Interviewer: This site on a Bacteroidota tetratricopeptide repeat protein mixes exposed hydrophobic side chains with charges of both signs. How does a nanobody cover the greasy parts of these helices while accommodating the charged ones?

The target sequence is: MASFERIEQIKTFLEKTPEDAFLNYALAIEYIALNKDDEAKSIFVKLIEVQPDYFATYYHLAKLYEREANDSKAIATYEAGINVTKRLGEKHALSELSAALEELTF

The starting nanobody is: EVQLQASGGGLVQPGGSLRLSCAASGITVDSYEMSWYRQAPGKQREVVATILGDGRLYYQDSVEGRFTISRDMAKNTVYLQMNSLKPEDTAVYFCNAIYLGRERLEYWGQGTQVTVSS

The predicted pose of the binder on its target:
């Protein structure tokens, strides 16, 4: 399925529930697929601000900061995600964030 | 290998009911965003209903109240119960699975034809 088609479908659902965390997350992922990193970053930054426990956000936002060579923000974002996933008991997400942070700092 | 096998389509009169099934192998249906899409002749494919791993549901406005998406974890199968069918529901229906983790993975099943005709 083309990302444009999926974006329109996600936006249709967002009309009814504009602050839905999953829908905004899914939209940002489609923007990444279109190389629209600024649009994706804007969504992820807002997601962390409004719904910091939606832990899927942290990995992707940190990767966006890495792509723009902002390693200090990437590190801070990974660390925030590690703290949230530890508190929530999310072992898989914690492991993925920890590995990504380790790769970046070596 | 991931496979999504859609079935349950058929010919039905307006007001009738059908239940579509999407049997999955190679993935577990609660680890993916599972959706039913449909495509009518000459129209763009559109999402009908979605069920997330945590059980949250999304429906297209035109089917809300008439269609119900659900799943059976023992059978690793997703269902679309379609009630009060209308001629406008005539389409090929597709099962779709999307994973949005570190990677974006997407799988499609073969379509099953639903025809609502008087």
């Amino acid at each position: 399925m083309a990302s444009f088609e999926r974006i329109e479908q996600i936006k249709t659902f967002l009309e009814k529930t504009p602050e839905d965390a999953f829908l905004n997350y899914a939209l940002a992922i489609e923007y990444i697929a279109l190389n629209k990193d600024d649009e994706a970053k804007s969504i992820f930054v807002k997601l962390i601000e409004v719904q910091p426990d939606y832990f899927a956000t942290y990995y992707h936002l940190a990767k966006l900061y890495e792509r723009e060579a902002n390693d200090s923000k990437a590190i801070a974002t990974y660390e925030a995600g590690i703290n949230v996933t530890k508190r929530l008991g999310e072992k898989h997400a914690l492991s993925e964030l920890s590995a990504a942070l380790e790769e970046l700092t070596f | 290998e991931v496979q999504l096998q859609a079935s349950g389509g058929g010919l039905v009169q307006p007001g009738g009911s059908l239940r579509l099934s999407c049997a999955a192998s190679g993935i577990t249906v609660d680890s993916y965003e599972m959706s039913w899409y449909r495509q009518a002749p000459g129209k763009q494919r559109e999402v009908v209903a979605t069920i997330l791993g945590d059980g949250r549901l999304y429906y297209q406005d035109s089917v809300e109240g008439r269609f119900t998406i659900s799943r059976d974890m023992a059978k690793n199968t997703v269902y679309l119960q379609m009630n009060s069918l209308k001629p406008e529901d005539t389409a090929v229906y597709f099962c779709n699975a999307i994973y949005l983790g570190r990677e974006r993975l997407e799988y499609w099943g073969q379509g099953t034809q639903v025809t609502v005709s008087s």

Designer: Each round tests replacements against the incumbent, the best design so far. All structures and binding effects here come from computational prediction, not laboratory measurement. Numbering is sequential along each chain, not by an antibody scheme.

Interviewer: What does Leu100Asn + Arg104Tyr do in the binder's CDR3 loop?

Designer: It ranks far worse, with no reliable placement on the target. Leu100 ordinarily nestles among target Phe22, Tyr25, Ala26 and Ile29, while Arg104 forms a salt bridge with target Glu30. Polar asparagine probably suits that hydrophobic patch poorly, though either replacement could contribute.

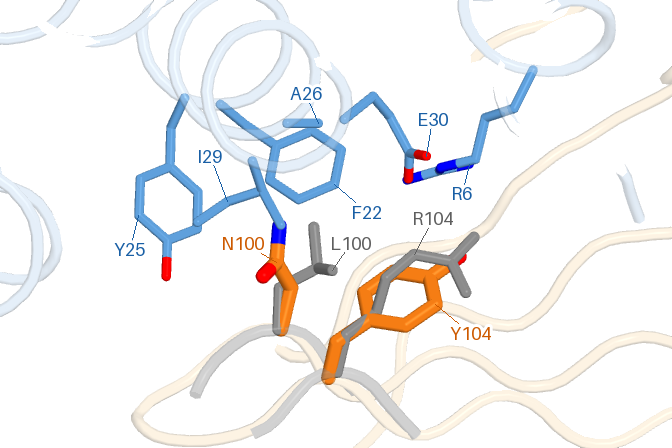
Leu100Asn + Arg104Tyr overlaid on the earlier pose near target Phe22, Ile29 and Glu30, with old side chains gray, new ones orange and target residues blue. Only one of the repeated predictions is pictured each time, with dashes for its possible hydrogen bonds; only those that persist from model to model count as bonds in the text.

Interviewer: And Glu33Phe, in CDR1?

Designer: It is predicted to impair binding severely. Glutamate pairs with target Arg6 and touches Phe22. Phenylalanine lies against both and reaches target Ile10, but the salt bridge goes and the binder shifts. The ring may be too bulky here.

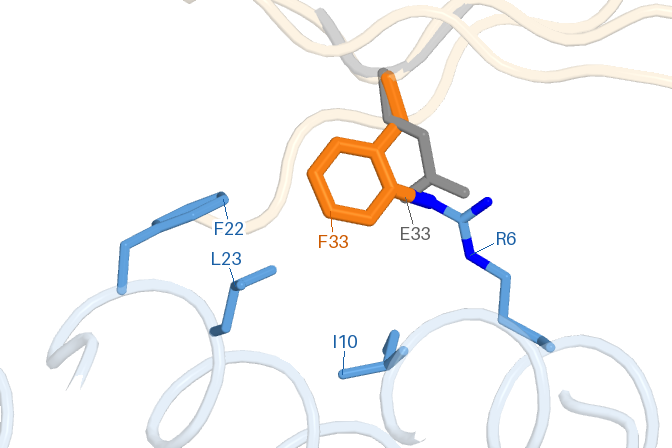
Glu33Phe, with the old binder overlaid on the new pose, near target Arg6, Ile10 and Phe22.

Interviewer: How does Tyr58Asn fare in CDR2?

Designer: It ranks worse. Tyrosine rests against target Phe13, Phe22 and Leu23 and hydrogen-bonds to Asp20. Asparagine meets only target Gln9 and Phe13 in a shifted pose, presumably too small to cover the same surface.

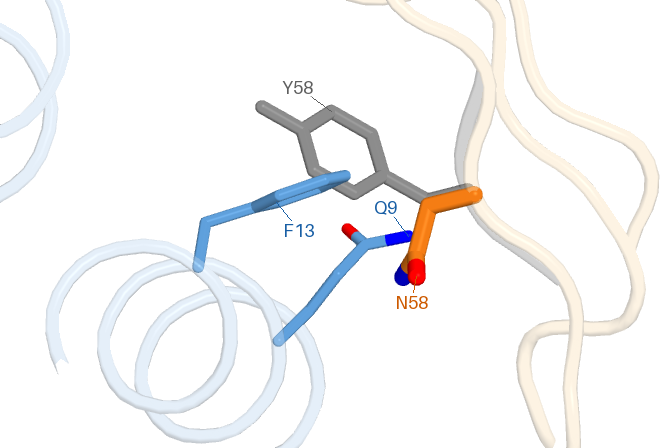
Tyr58Asn, with the old binder overlaid on the new pose, beside target Gln9 and Phe13.

Interviewer: What about Tyr59Phe + Glu106Asp, in the binder's CDR2 and CDR3?

Designer: The pair ranks better and becomes the incumbent. Position 59 bonds to target Lys16 through its backbone, so losing the hydroxyl leaves that intact. Glu106 only grazes target Met1, whereas the shorter aspartate hydrogen-bonds to its backbone. That may explain the gain, but neither replacement is tested alone.

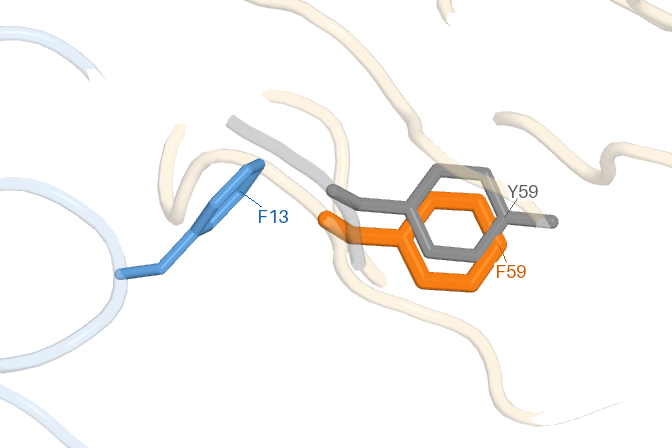
The binder's Tyr59Phe beside target Phe13.

Interviewer: What comes of Leu52Ile, in CDR2?

Designer: It outperforms the incumbent in silico and is carried forward. Both isomers lean on target Phe22, so the contacts don't explain the difference. Branching nearer the backbone may fit that ring more snugly.

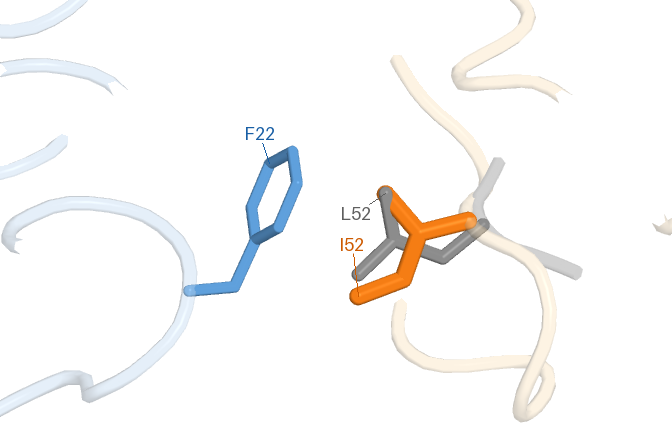
Leu52Ile next to target Phe22.

Interviewer: And Arg56Lys, in the same loop?

Designer: It ranks about level, so arginine stays. Either side chain forms a salt bridge with target Asp20, suggesting that positive charge matters more here than the group carrying it.

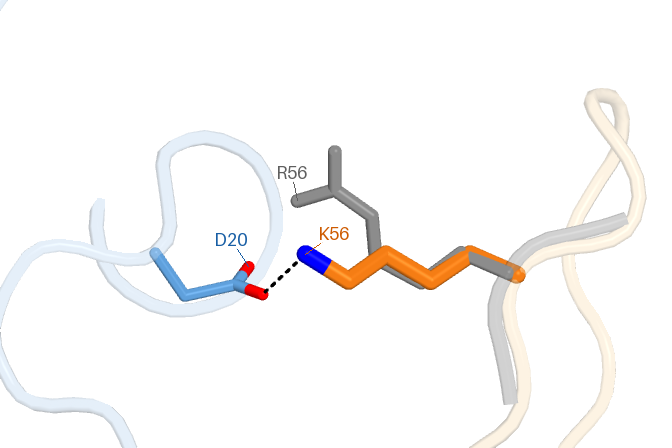
Arg56Lys with target Asp20.

Interviewer: How about Gly53Arg, also in CDR2?

Designer: That ranks worse. Neither residue holds a steady contact with the target, and binder Arg104 even gains one with target Ile29, so the contacts offer no explanation. The loop may need glycine's backbone freedom.

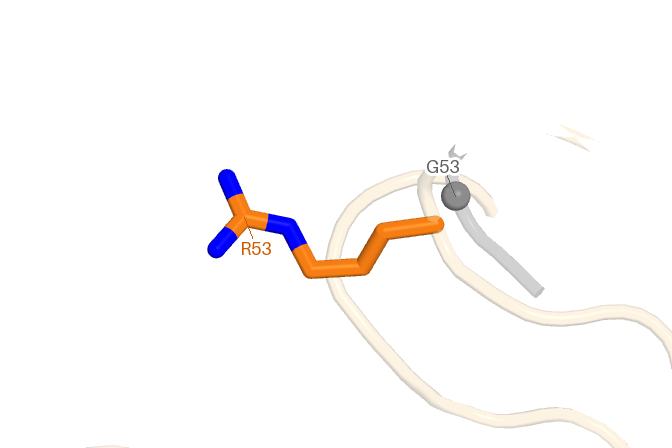
Gly53Arg, with no target residue near enough to draw.

Interviewer: What does Arg104Tyr do by itself?

Designer: It underperforms in silico. Arginine sits near the like charge of target Arg6, but pairs with Glu30. Tyrosine touches target Met1 and Ile29 and trades that salt bridge for a hydrogen bond, while binder Tyr37 and Trp108 lose their hold on Met1. Those losses seem to outweigh any relief from repulsion.

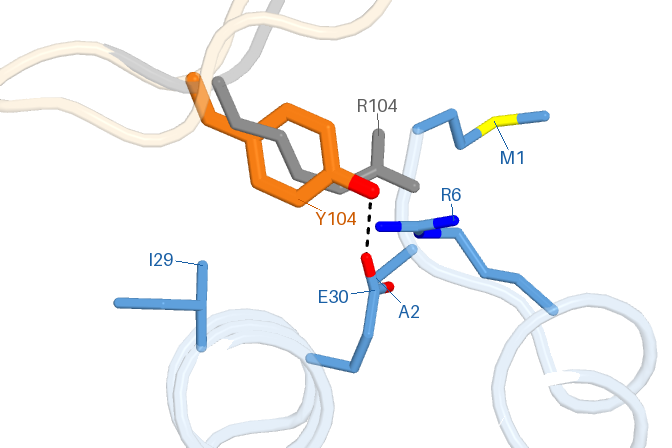
Arg104Tyr among target Met1, Arg6, Ile29 and Glu30.

Interviewer: And Tyr58Asn + Arg102Ala, spanning CDR2 and CDR3?

Designer: Together they rank far worse, and no dependable pose emerges. Besides the loss of the tyrosine ring, alanine removes the long side chain lying along target Tyr59 and Glu96. Tyr58Asn alone costs less, albeit in an earlier incumbent, which suggests that Arg102 contributes too.

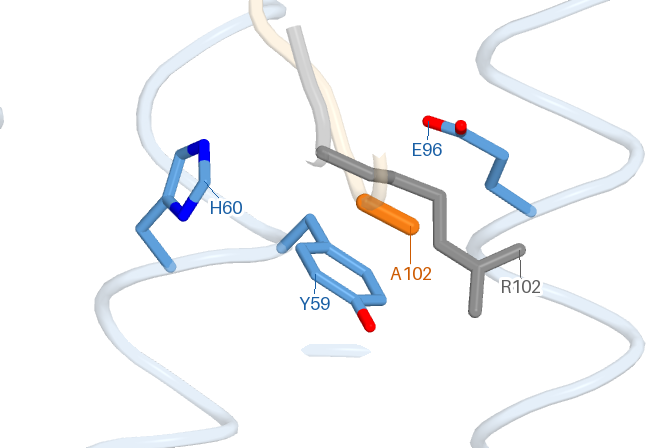
Arg102Ala near target Tyr59, His60 and Glu96.

Interviewer: Where does Gly101Arg, in CDR3, come out?

Designer: It is predicted to impair binding. The backbone hydrogen bond to target His60 survives, and arginine adds one to target His92, so the contacts don't account for the result. Fitting a long side chain into this loop may cost more than the bond returns.

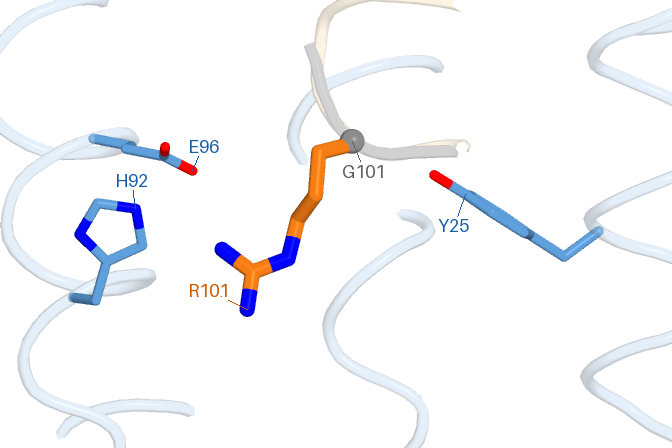
Gly101Arg near target Tyr25, His92 and Glu96.

Interviewer: Back in CDR2, what about Arg56Asp?

Designer: It ranks worse. The salt bridge with target Asp20 gives way to neighboring negative charges. Since lysine is tolerated, the likely preference here is for a cation.

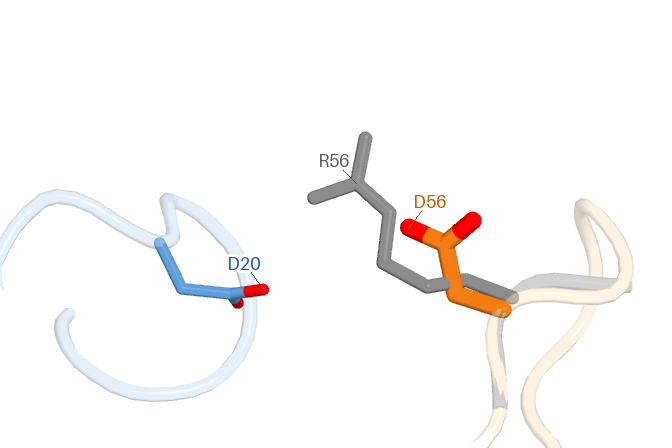
Arg56Asp with target Asp20.

Interviewer: How does Tyr58Ser compare?

Designer: It underperforms badly in silico, leaving the binder's placement uncertain. Serine has a hydroxyl too, but probably cannot reach target Asp20, and it has no ring to cover target Phe13, Phe22 and Leu23.

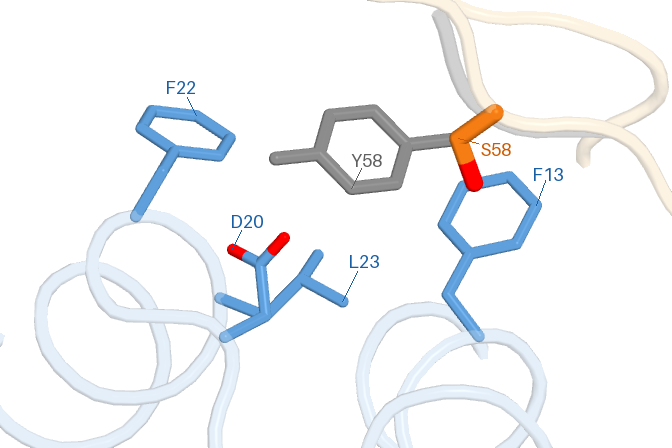
Tyr58Ser overlaid on the earlier pose, with target Phe13, Asp20, Phe22 and Leu23.

Interviewer: And Tyr58Phe + Arg102Leu?

Designer: This pair ranks far worse. Phenylalanine keeps target Phe13 and Leu23 but loses Phe22 and the hydrogen bond to Asp20. Leucine, like arginine, lies against target Tyr59 and Glu96, while binder Asp106 loses its bond to target Met1. The missing hydroxyl is a plausible cause, though this round cannot separate the replacements.

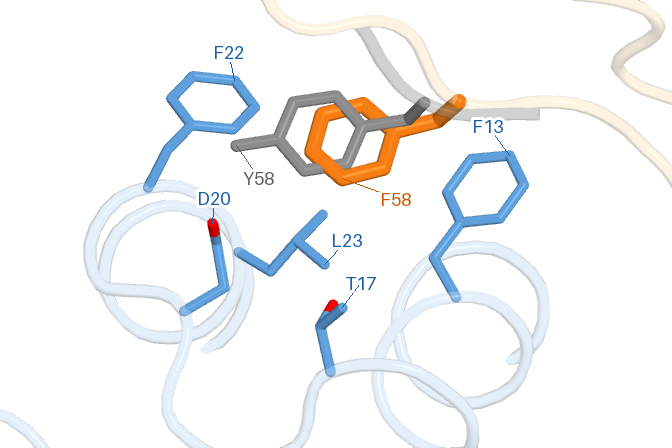
Tyr58Phe among target Phe13, Asp20, Phe22 and Leu23.

Interviewer: What happens with Ile98Thr, in CDR3?

Designer: The prediction is for sharply impaired binding. Isoleucine presses against target Arg6, which threonine scarcely reaches. Arginine has a hydrocarbon stem beneath its charged tip, and a smaller, more polar neighbor probably supports it less well.

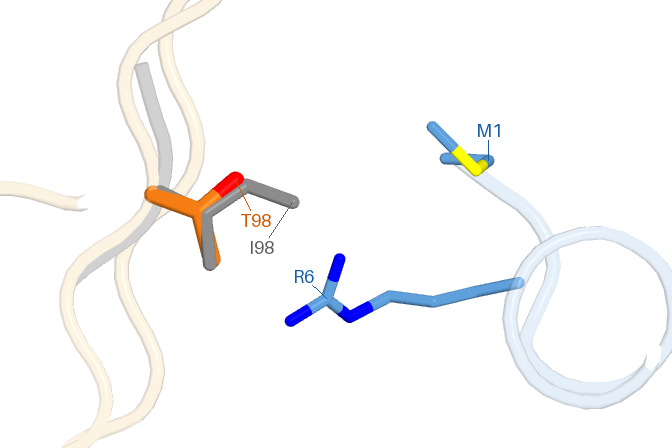
Ile98Thr near target Met1 and Arg6.

Interviewer: Returning to CDR1, what of Glu33Lys?

Designer: It ranks far worse, without a trustworthy pose. Where glutamate pairs with target Arg6, lysine would bring a long, positively charged chain, so repulsion and crowding are both plausible.

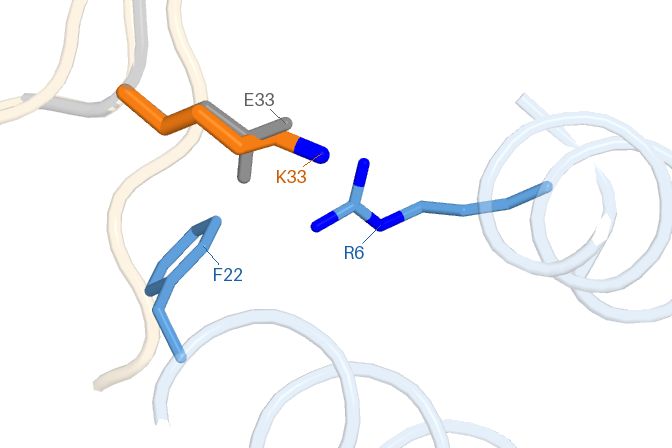
Glu33Lys overlaid on the earlier pose, beside target Arg6 and Phe22.

Interviewer: And Glu33Ala?

Designer: It is predicted to improve binding and joins the incumbent. Alanine gives up the salt bridge with target Arg6 but still touches Phe22. Binder Tyr37 and Asn96 now hydrogen-bond to Arg6, and binder Arg45 meets target Met1. A small residue seems to let Arg6 find other partners, which phenylalanine or lysine might obstruct.

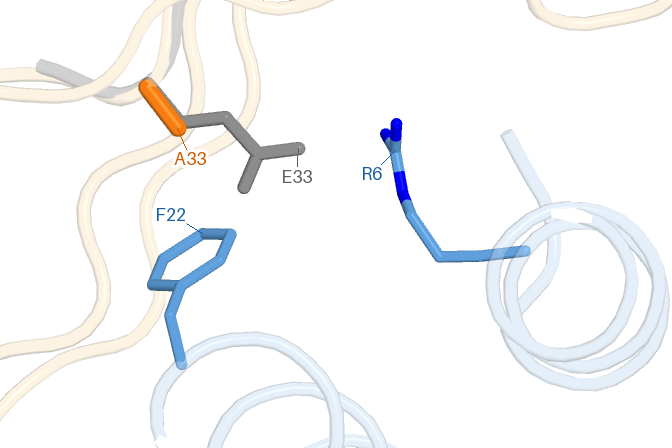
Glu33Ala beside target Arg6 and Phe22.

Interviewer: What does Tyr58Lys do?

Designer: It underperforms by a wide margin in silico. Lysine keeps target Phe13 and Leu23, hydrogen-bonds to Thr17 and forms a salt bridge with Asp20. However, it loses target Phe22, and binder Arg45 loses its salt bridge with target Glu5. A flexible charged chain apparently cannot stand in for tyrosine's flat ring.

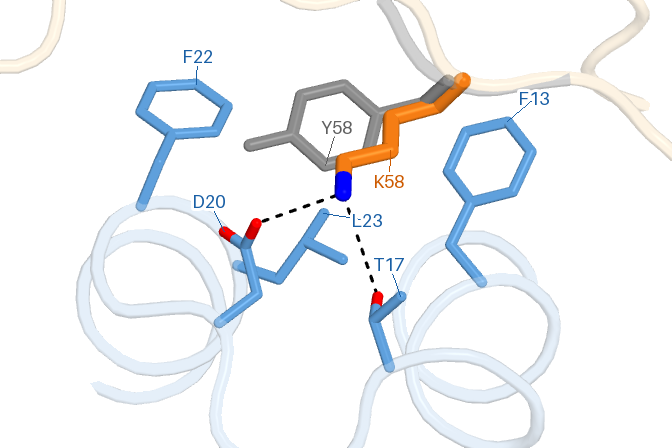
Tyr58Lys among target Phe13, Thr17, Asp20, Phe22 and Leu23.

Interviewer: Which design ranks best overall?

Designer: The one carrying Glu33Ala + Leu52Ile + Tyr59Phe + Glu106Asp. It ranks far better than the start, and its interface is predicted with confidence.

Its sequence is: EVQLQASGGGLVQPGGSLRLSCAASGITVDSYAMSWYRQAPGKQREVVATIIGDGRLYFQDSVEGRFTISRDMAKNTVYLQMNSLKPEDTAVYFCNAIYLGRERLDYWGQGTQVTVSS

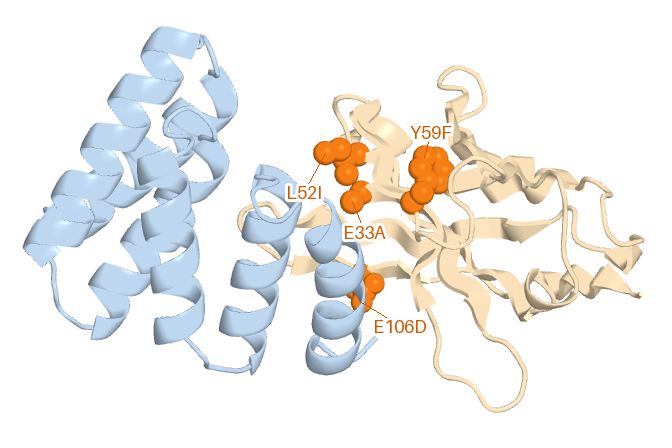
The final complex, with the target pale blue, the binder pale orange and side chains that differ from the start as orange spheres.

Interviewer: So what does this target want from a binder?

Designer: The predictions favor tyrosine at binder position 58, covering target Phe13, Phe22 and Leu23 while hydrogen-bonding to Asp20. They favor branched hydrophobic side chains too: Ile52 on target Phe22, Ile98 on target Arg6 and probably Leu100 on the patch running from target Phe22 to Ile29.

Among charges, they favor arginine or lysine at 56 for target Asp20, and arginine at 104 for target Glu30. Target Arg6 is best served by a small alanine at 33, with binder Tyr37, Asn96 and Asp106 as polar partners. The binder's framework also takes part, with Asp61 and Glu64 pairing with target Lys16 and Trp108 covering target Met1, though no round tests these.

They disfavor bulk or positive charge at binder position 33, an acid at 56, a smaller polar residue at 98, and arginine in place of Gly53 or Gly101. Every variant that gives up Tyr58 ranks worse, even one that gains a salt bridge in exchange.